# Antibody Fv substitutions against a Pseudomonas CdiI domain protein

The target, a CdiI immunity protein domain-containing protein from Pseudomonas: MNTEFPELHDFFGAYFHQDWSAEHESAEQVLEAFLAESDVEILKAVQQELSILLGKKKNELELKEYLLKELSCYYSYWNTWEAGEVWLRHIASRLNFTIDSLC

The starting Fv: VH: EVQLVQSGAEVKKPGSSVKVSCKASGGSFRNSTFSWVRQAPGQGLEWMGAIIPIFDETNYAQKFQGRVTITADESTSTAYMELSSLRSEDTAVYYCARGYTFPWGIIYWGQGTLVTVSS VL: NFMLTQPHSVSESPGKTVTISCTRSSGSSRISLVQWYQQRPGSAPTTVIYEAGYRASGVPDRFSGSIDSSSNSASLTISGLKTEDEADYYCQSADYSTDRGIFGGGTKLTVL

The two are predicted to dock like this:
Amino acid sequence: MNTEFPELHDFFGAYFHQDWSAEHESAEQVLEAFLAESDVEILKAVQQELSILLGKKKNELELKEYLLKELSCYYSYWNTWEAGEVWLRHIASRLNFTIDSLC
Amino acid sequence: EVQLVQSGAEVKKPGSSVKVSCKASGGSFRNSTFSWVRQAPGQGLEWMGAIIPIFDETNYAQKFQGRVTITADESTSTAYMELSSLRSEDTAVYYCARGYTFPWGIIYWGQGTLVTVSS
Amino acid sequence: NFMLTQPHSVSESPGKTVTISCTRSSGSSRISLVQWYQQRPGSAPTTVIYEAGYRASGVPDRFSGSIDSSSNSASLTISGLKTEDEADYYCQSADYSTDRGIFGGGTKLTVL
């Protein structure tokens, strides 16, 4: 159990689980479903934890392993994104924009 | 609503410095990227650099490395760009811009600040 | 470093569709995020498309962005052209290894 980032773990585990592509046509659609379905307090909790994770400046190998093994993220982001950091910054940007729009 | 309001136009002599301010309102200042983009008369857009306060990150275009300083003051919600050793070629409109988490990603633009460098 | 190449100008009639290209020069990484900005004469730029193809607030859905990895290029497509779309359009992408933003040279769109 990962207690450092429980909200990120819940997000990735629920939305980017092993069978995510059977439920959605694309990873971006998965992200947008999360943003639309979640109340603002959940969005803020994920936003805060993601900012802390990004601030740790993990290298690509560390981040790839961490996403899968510690956060239960089963999305192969490297097929679309240049690096995990770029994908996570995109998620953070969408979170920040969505929260700003709601508040 | 998100707004960016820049300081007024300036006239400077070659060799001096200019510091342009950008007051941000709306949204989370700390979670934003503040970028600076300039446009010389009749020319295109040129990225100068950015600051991402939450990551303590500052990134500069190579062309401006050593002459530009970008800072942010969370207590006043104001970003700053200072350009030193001014030349006539630095005459341009300077835009502040705001995005999230990317040094280059821009969603909101300031109104621009004309800086004229002349003897 | 890389360059982004845009056509210097494009023109098309009202009601038609135009596509503005943005091609990344050769390099080790592929184009993956492209921003598009509109600048009308005498005005500050405004954002049209950001990140993974999101339209900025208030931008009509006749504006769309796309990426073609095989040609290392991005496109802004404007359908149902209106005279108000006449403006300069800039693409922007980044060198991920340096986190430096790079603008294309801009494209002047004329609506005849």

The site centers on the target helix spanning Glu85 to Asp100. VH CDR3 lies along it, VL CDR2 meets His90, Ser93 and Arg94, VL CDR1 reaches toward Trp81, and VH CDR2 covers a separate patch around Leu54.

Numbering is sequential within each chain. Binder residues carry VH or VL, and unprefixed residues belong to the target. All structures and binding outcomes here come from computation rather than experiment.

## Trial 1: VH Phe55→Val and VH Tyr100→Val

With VH Phe55→Val and VH Tyr100→Val, predicted affinity decreases sharply. In the starting design, VH Phe55 rests against Ser51, Leu54 and Gly55, while VH Tyr100 covers Ser93, Asn96 and Phe97 and hydrogen-bonds to Asp100. Valine is probably too short to replace these rings, but the variant cannot be placed reliably, and the two effects are inseparable.

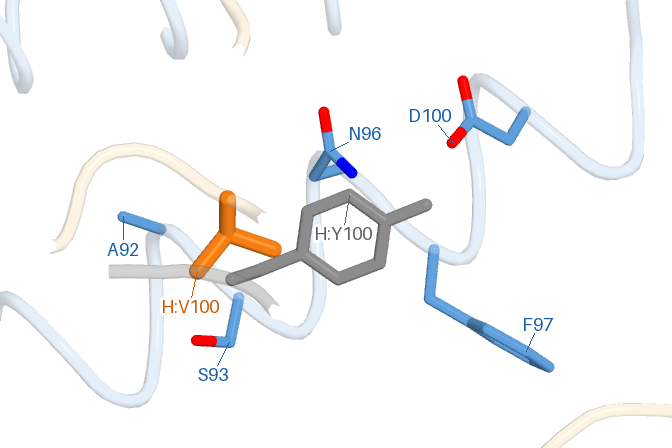
VH Tyr100→Val near Ser93, Asn96, Phe97 and Asp100, with the old side chain gray, the new one orange and target residues blue. Each close-up shows one of several predicted models, with close polar atoms joined by dashes; the discussion ignores those that don't recur across predictions.

## Trial 2: VH Tyr100→His and VL Ser29→His

Pairing VH Tyr100→His with VL Ser29→His scores below the working design. VH His100 keeps most of the packing but loses Asp100, including the hydrogen bond. VL position 29 only grazes Glu82 either way, so the shorter VH ring is the likelier cause.

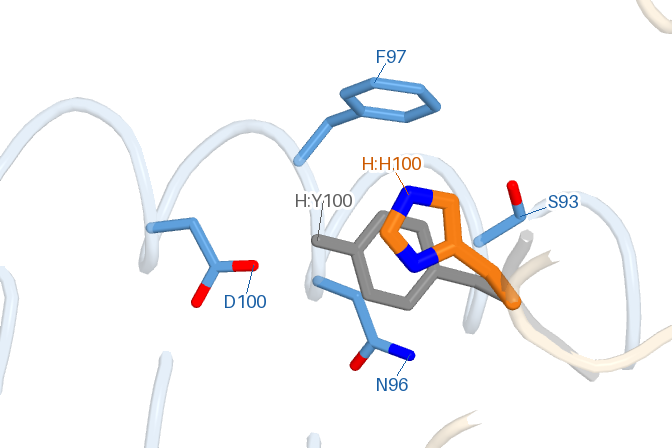
VH Tyr100→His beside Ser93, Asn96, Phe97 and Asp100.

## Trial 3: VH Tyr100→Glu

VH Tyr100→Glu is expected to hurt badly. No dependable binding geometry emerges. Plausibly, glutamate both sacrifices aromatic packing and brings a repelling charge toward Asp100.

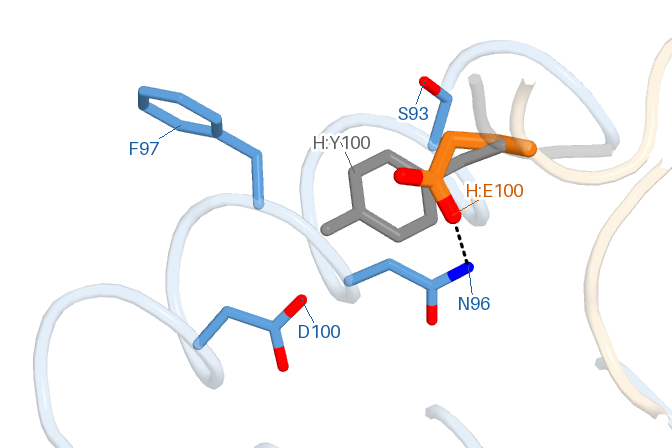
VH Tyr100→Glu with Ser93, Asn96, Phe97 and Asp100.

## Trial 4: VL Glu51→Tyr

Predicted binding is much weaker with VL Glu51→Tyr. The glutamate lies against His90 and hydrogen-bonds to both His90 and Ser93. A bulky phenol may be unable to bridge them, though the variant's placement is uncertain.

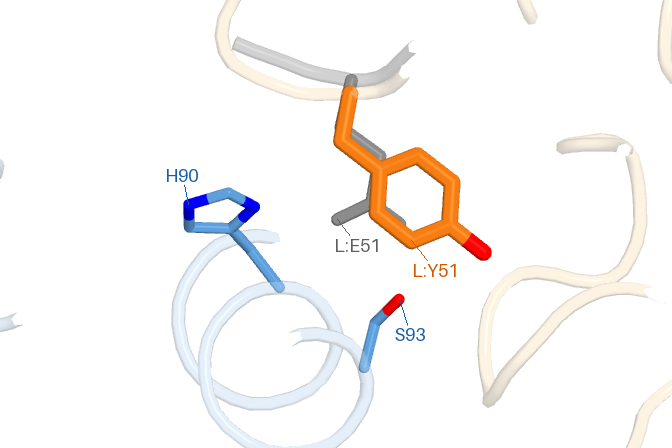
VL Glu51→Tyr overlaid on the earlier pose, by His90 and Ser93.

## Trial 5: VH Glu57→Trp and VH Pro103→Asp

Together, VH Glu57→Trp and VH Pro103→Asp are predicted to destabilize the complex severely. Tryptophan cannot replace the glutamate's salt bridges to Lys57 and Arg89. The proline only brushes Arg89 but may shape its loop. Without a reliable pose or separate tests, either could be responsible.

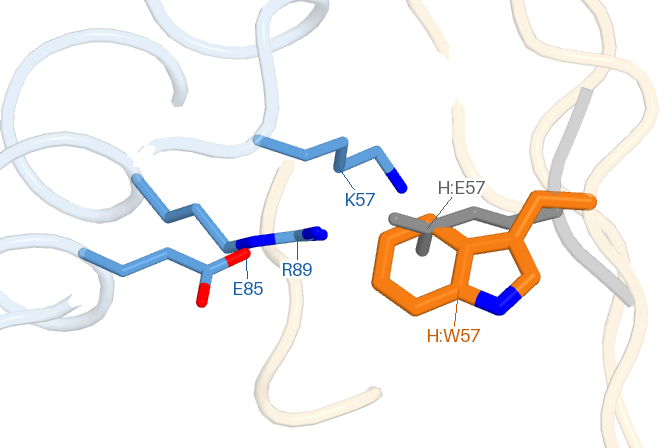
VH Glu57→Trp overlaid on the earlier pose, near Lys57, Glu85 and Arg89.

## Trial 6: VH Tyr108→Trp and VL Ser32→Tyr

Predicted affinity decreases with VH Tyr108→Trp and VL Ser32→Tyr. VH Tyr108 skims Phe97 and VL Ser32 skims Thr80 and Glu82, whereas neither replacement holds a consistent contact. Elsewhere, VH Thr101 loses Ala92 and a hydrogen bond to Arg89, and VH Phe102 loses His90, suggesting that the added bulk shifts VH CDR3.

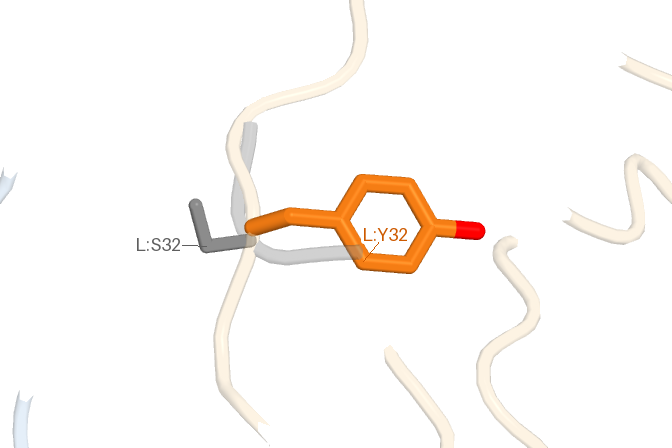
VL Ser32→Tyr, with the old binder overlaid on the new pose and no target residue close enough to draw.

## Trial 7: VH Tyr100→Trp

VH Tyr100→Trp leaves predicted binding essentially unchanged, so tyrosine stays. The indole still covers Ser93, Asn96 and Phe97 but lacks the Asp100 bond. VL Tyr50 gains contact with Phe97, while VL Arg24 loses its salt bridge to Glu82. A large aromatic surface may offset the missing hydrogen bond in a way the smaller histidine cannot.

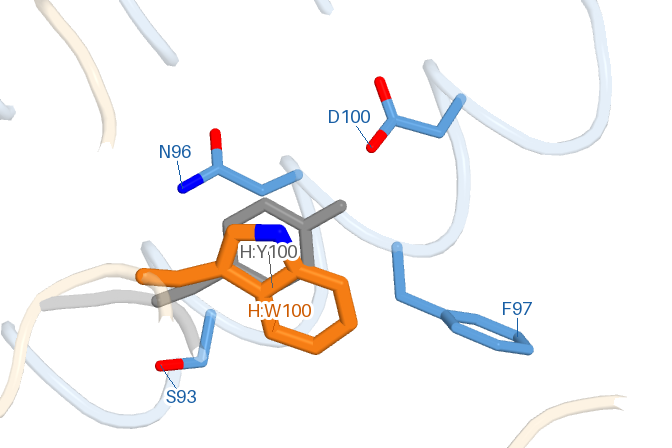
VH Tyr100→Trp alongside Ser93, Asn96, Phe97 and Asp100.

## Trial 8: VL Glu51→Arg

VL Glu51→Arg scores far below the working design. Its pose is unresolved, but arginine cannot accept hydrogen bonds from His90 and Ser93 as a carboxylate can, and nearby Arg94 may repel it.

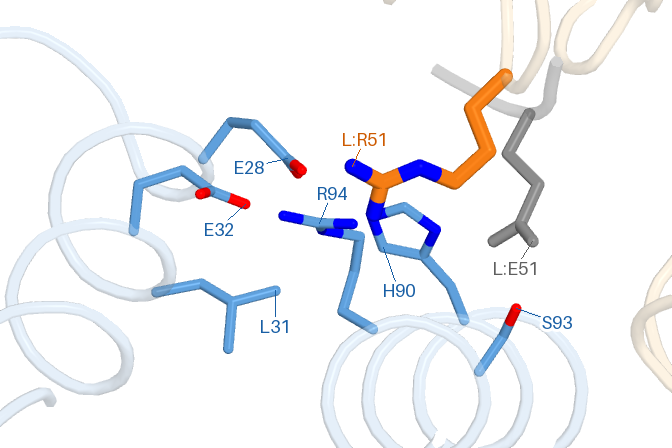
VL Glu51→Arg overlaid on the earlier pose, near Glu28, Glu32, His90, Ser93 and Arg94.

## Trial 9: VL Glu51→Ile

VL Glu51→Ile makes predicted binding far weaker. Isoleucine offers His90 and Ser93 no polar partner, and again no trustworthy pose results. Since aromatic, basic and aliphatic replacements all fare poorly, the glutamate's hydrogen bonds seem to be what matters.

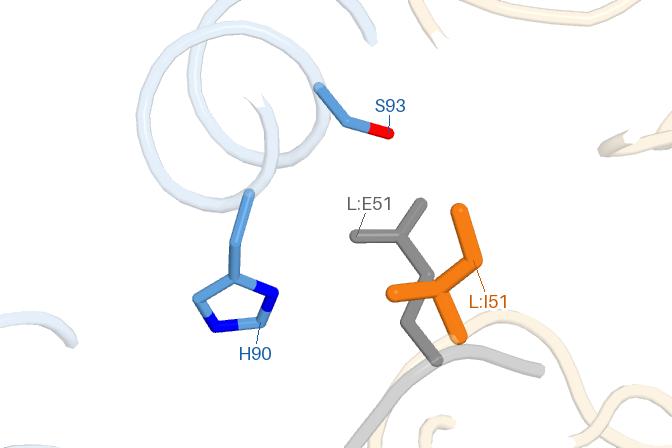
VL Glu51→Ile next to His90 and Ser93.

## Trial 10: VH Tyr100→Arg and VL Leu33→Lys

Combining VH Tyr100→Arg with VL Leu33→Lys is expected to hurt greatly. Both put charges at packing positions: the tyrosine lies against Phe97, and the leucine against Trp81 and Val86. Burying either charge could be costly, but the modelled complex is too uncertain to say.

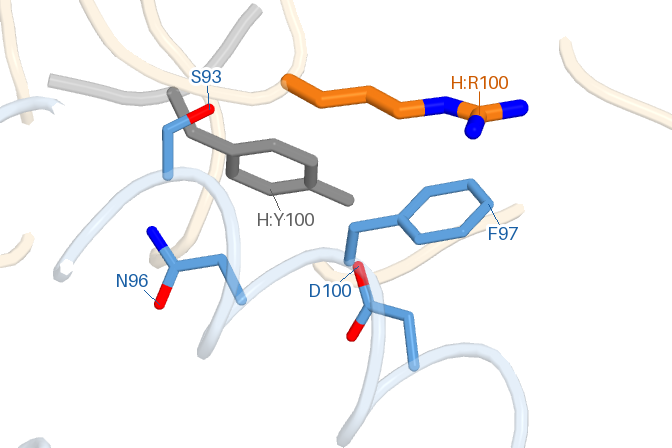
VH Tyr100→Arg near Ser93, Asn96, Phe97 and Asp100.

## Trial 11: VL Tyr54→Lys

VL Tyr54→Lys is predicted to destabilize the complex. Tyrosine hydrogen-bonds to Glu28, Glu32 and Arg94 and leans on His90. Lysine forms salt bridges with both glutamates, but loses His90 and puts its charge beside Arg94. This mixed-charge patch apparently prefers a neutral, polar ring.

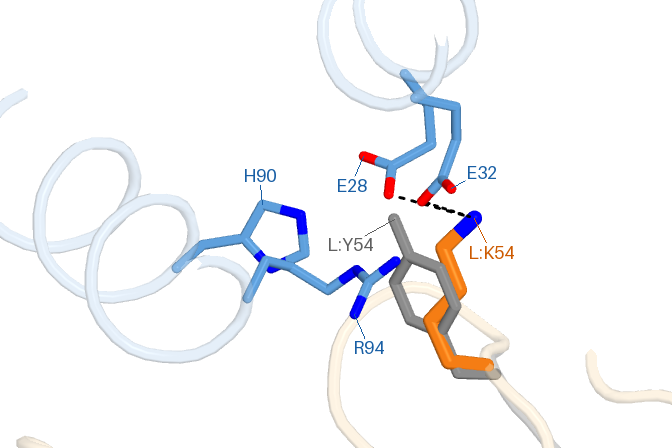
VL Tyr54→Lys among Glu28, Glu32, His90 and Arg94.

## Trial 12: VH Ile107→Phe and VL Ser32→Tyr

With VH Ile107→Phe and VL Ser32→Tyr, predicted binding is weaker. The phenylalanine reaches Phe97, and VL Arg30 and VL Ile31 gain contacts with Thr80, although the tyrosine finds no lasting partner. However, VH Phe102 leaves His90, and hydrogen bonds to the Arg89 and Asn79 backbones disappear. Both trials containing VL Tyr32 disturb VH CDR3, which casts suspicion on it without isolating it.

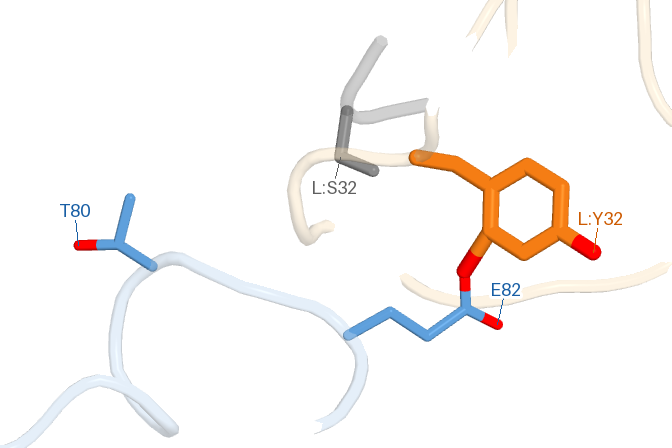
VL Ser32→Tyr with Thr80 and Glu82.

## Trial 13: VH Phe55→Tyr

Predicted affinity increases with VH Phe55→Tyr, which enters the working design. The ring stays against Leu54 and Gly55 and now hydrogen-bonds to the Ser51 backbone. That anchor may explain the gain, though not neatly: VH Glu57 and VH Thr101 each lose a polar contact with Arg89, and VH Tyr100 loses its Asp100 bond.

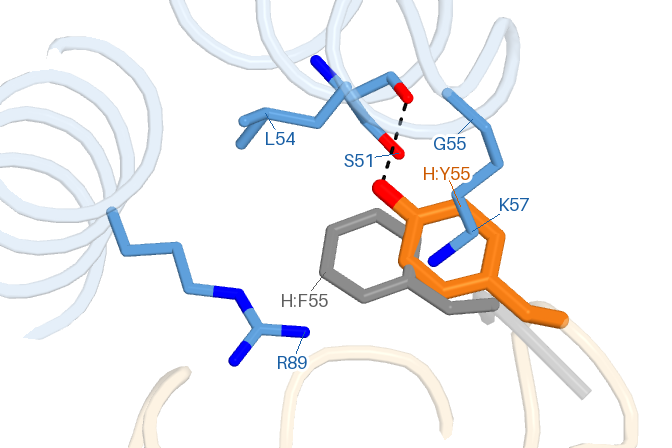
VH Phe55→Tyr beside Ser51, Leu54, Gly55, Lys57 and Arg89.

## Trial 14: VH Thr101→Asp and VL Ala56→Pro

Adding VH Thr101→Asp and VL Ala56→Pro is expected to help, and both are kept. Like threonine, the aspartate contacts Arg89 and Ala92, but it also hydrogen-bonds to the Ser93 backbone and to Asn96, which VH Asn31 releases. VH Tyr55 trades its Ser51 hydrogen bond for one to Lys57. The proline merely grazes Phe97, so the aspartate looks more influential, though neither is tested alone.

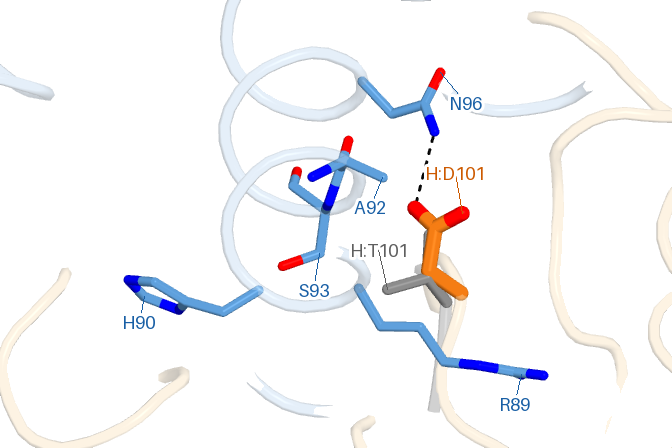
VH Thr101→Asp along Arg89, His90, Ala92, Ser93 and Asn96.

## Trial 15: VH Gly105→Leu and VL Ser32→Gln

The variant with VH Gly105→Leu and VL Ser32→Gln scores above the working design and replaces it. Neither old residue has a stable contact at this stage. Glutamine hydrogen-bonds to the Thr80 and Glu82 backbones and rests on Trp81, suggesting that a flexible amide suits this stretch. The leucine only brushes Ser93, but may also contribute.

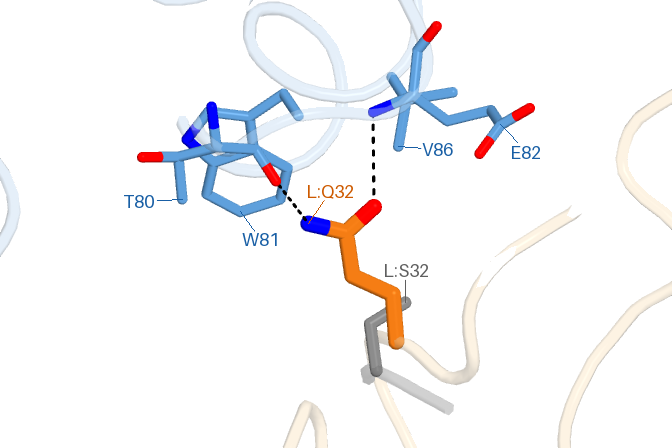
VL Ser32→Gln by Thr80, Trp81, Glu82 and Val86.

## The final design and what the target wants

The best design carries VH Phe55→Tyr, VH Thr101→Asp, VH Gly105→Leu, VL Ser32→Gln and VL Ala56→Pro. Its interface is confidently modelled, and its predicted binding is much stronger than the starting design's.

Final sequence: VH: EVQLVQSGAEVKKPGSSVKVSCKASGGSFRNSTFSWVRQAPGQGLEWMGAIIPIYDETNYAQKFQGRVTITADESTSTAYMELSSLRSEDTAVYYCARGYDFPWLIIYWGQGTLVTVSS VL: NFMLTQPHSVSESPGKTVTISCTRSSGSSRIQLVQWYQQRPGSAPTTVIYEAGYRPSGVPDRFSGSIDSSSNSASLTISGLKTEDEADYYCQSADYSTDRGIFGGGTKLTVL

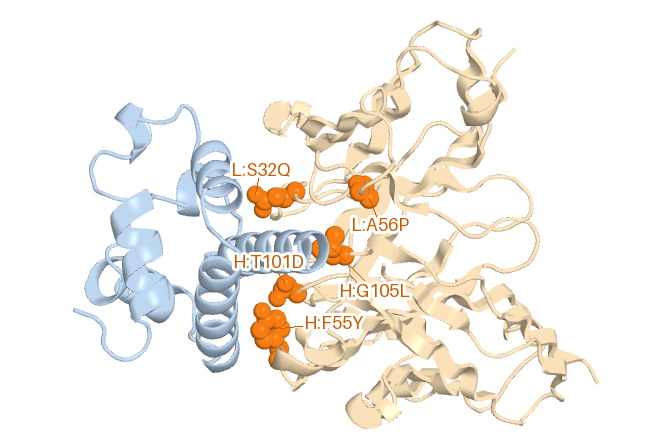
The final complex, with the target pale blue, the binder pale orange and the substituted side chains as orange spheres.

Along the central helix, the predictions favor a large aromatic at VH 100, VH Phe102 against Val86, Arg89 and His90, and VL Glu51 bridging His90 and Ser93. Around it, they favor tyrosines at VH 55 and VL 54. Evidence from paired substitutions also supports acidic VH Glu57 and VH Asp101, hydrophobic VL Leu33, and the amide of VL Gln32.

They argue against replacing VL Glu51, putting small or charged residues at VH 100, placing lysine at VL 54 and, less certainly, adding a bulky ring at VL 32.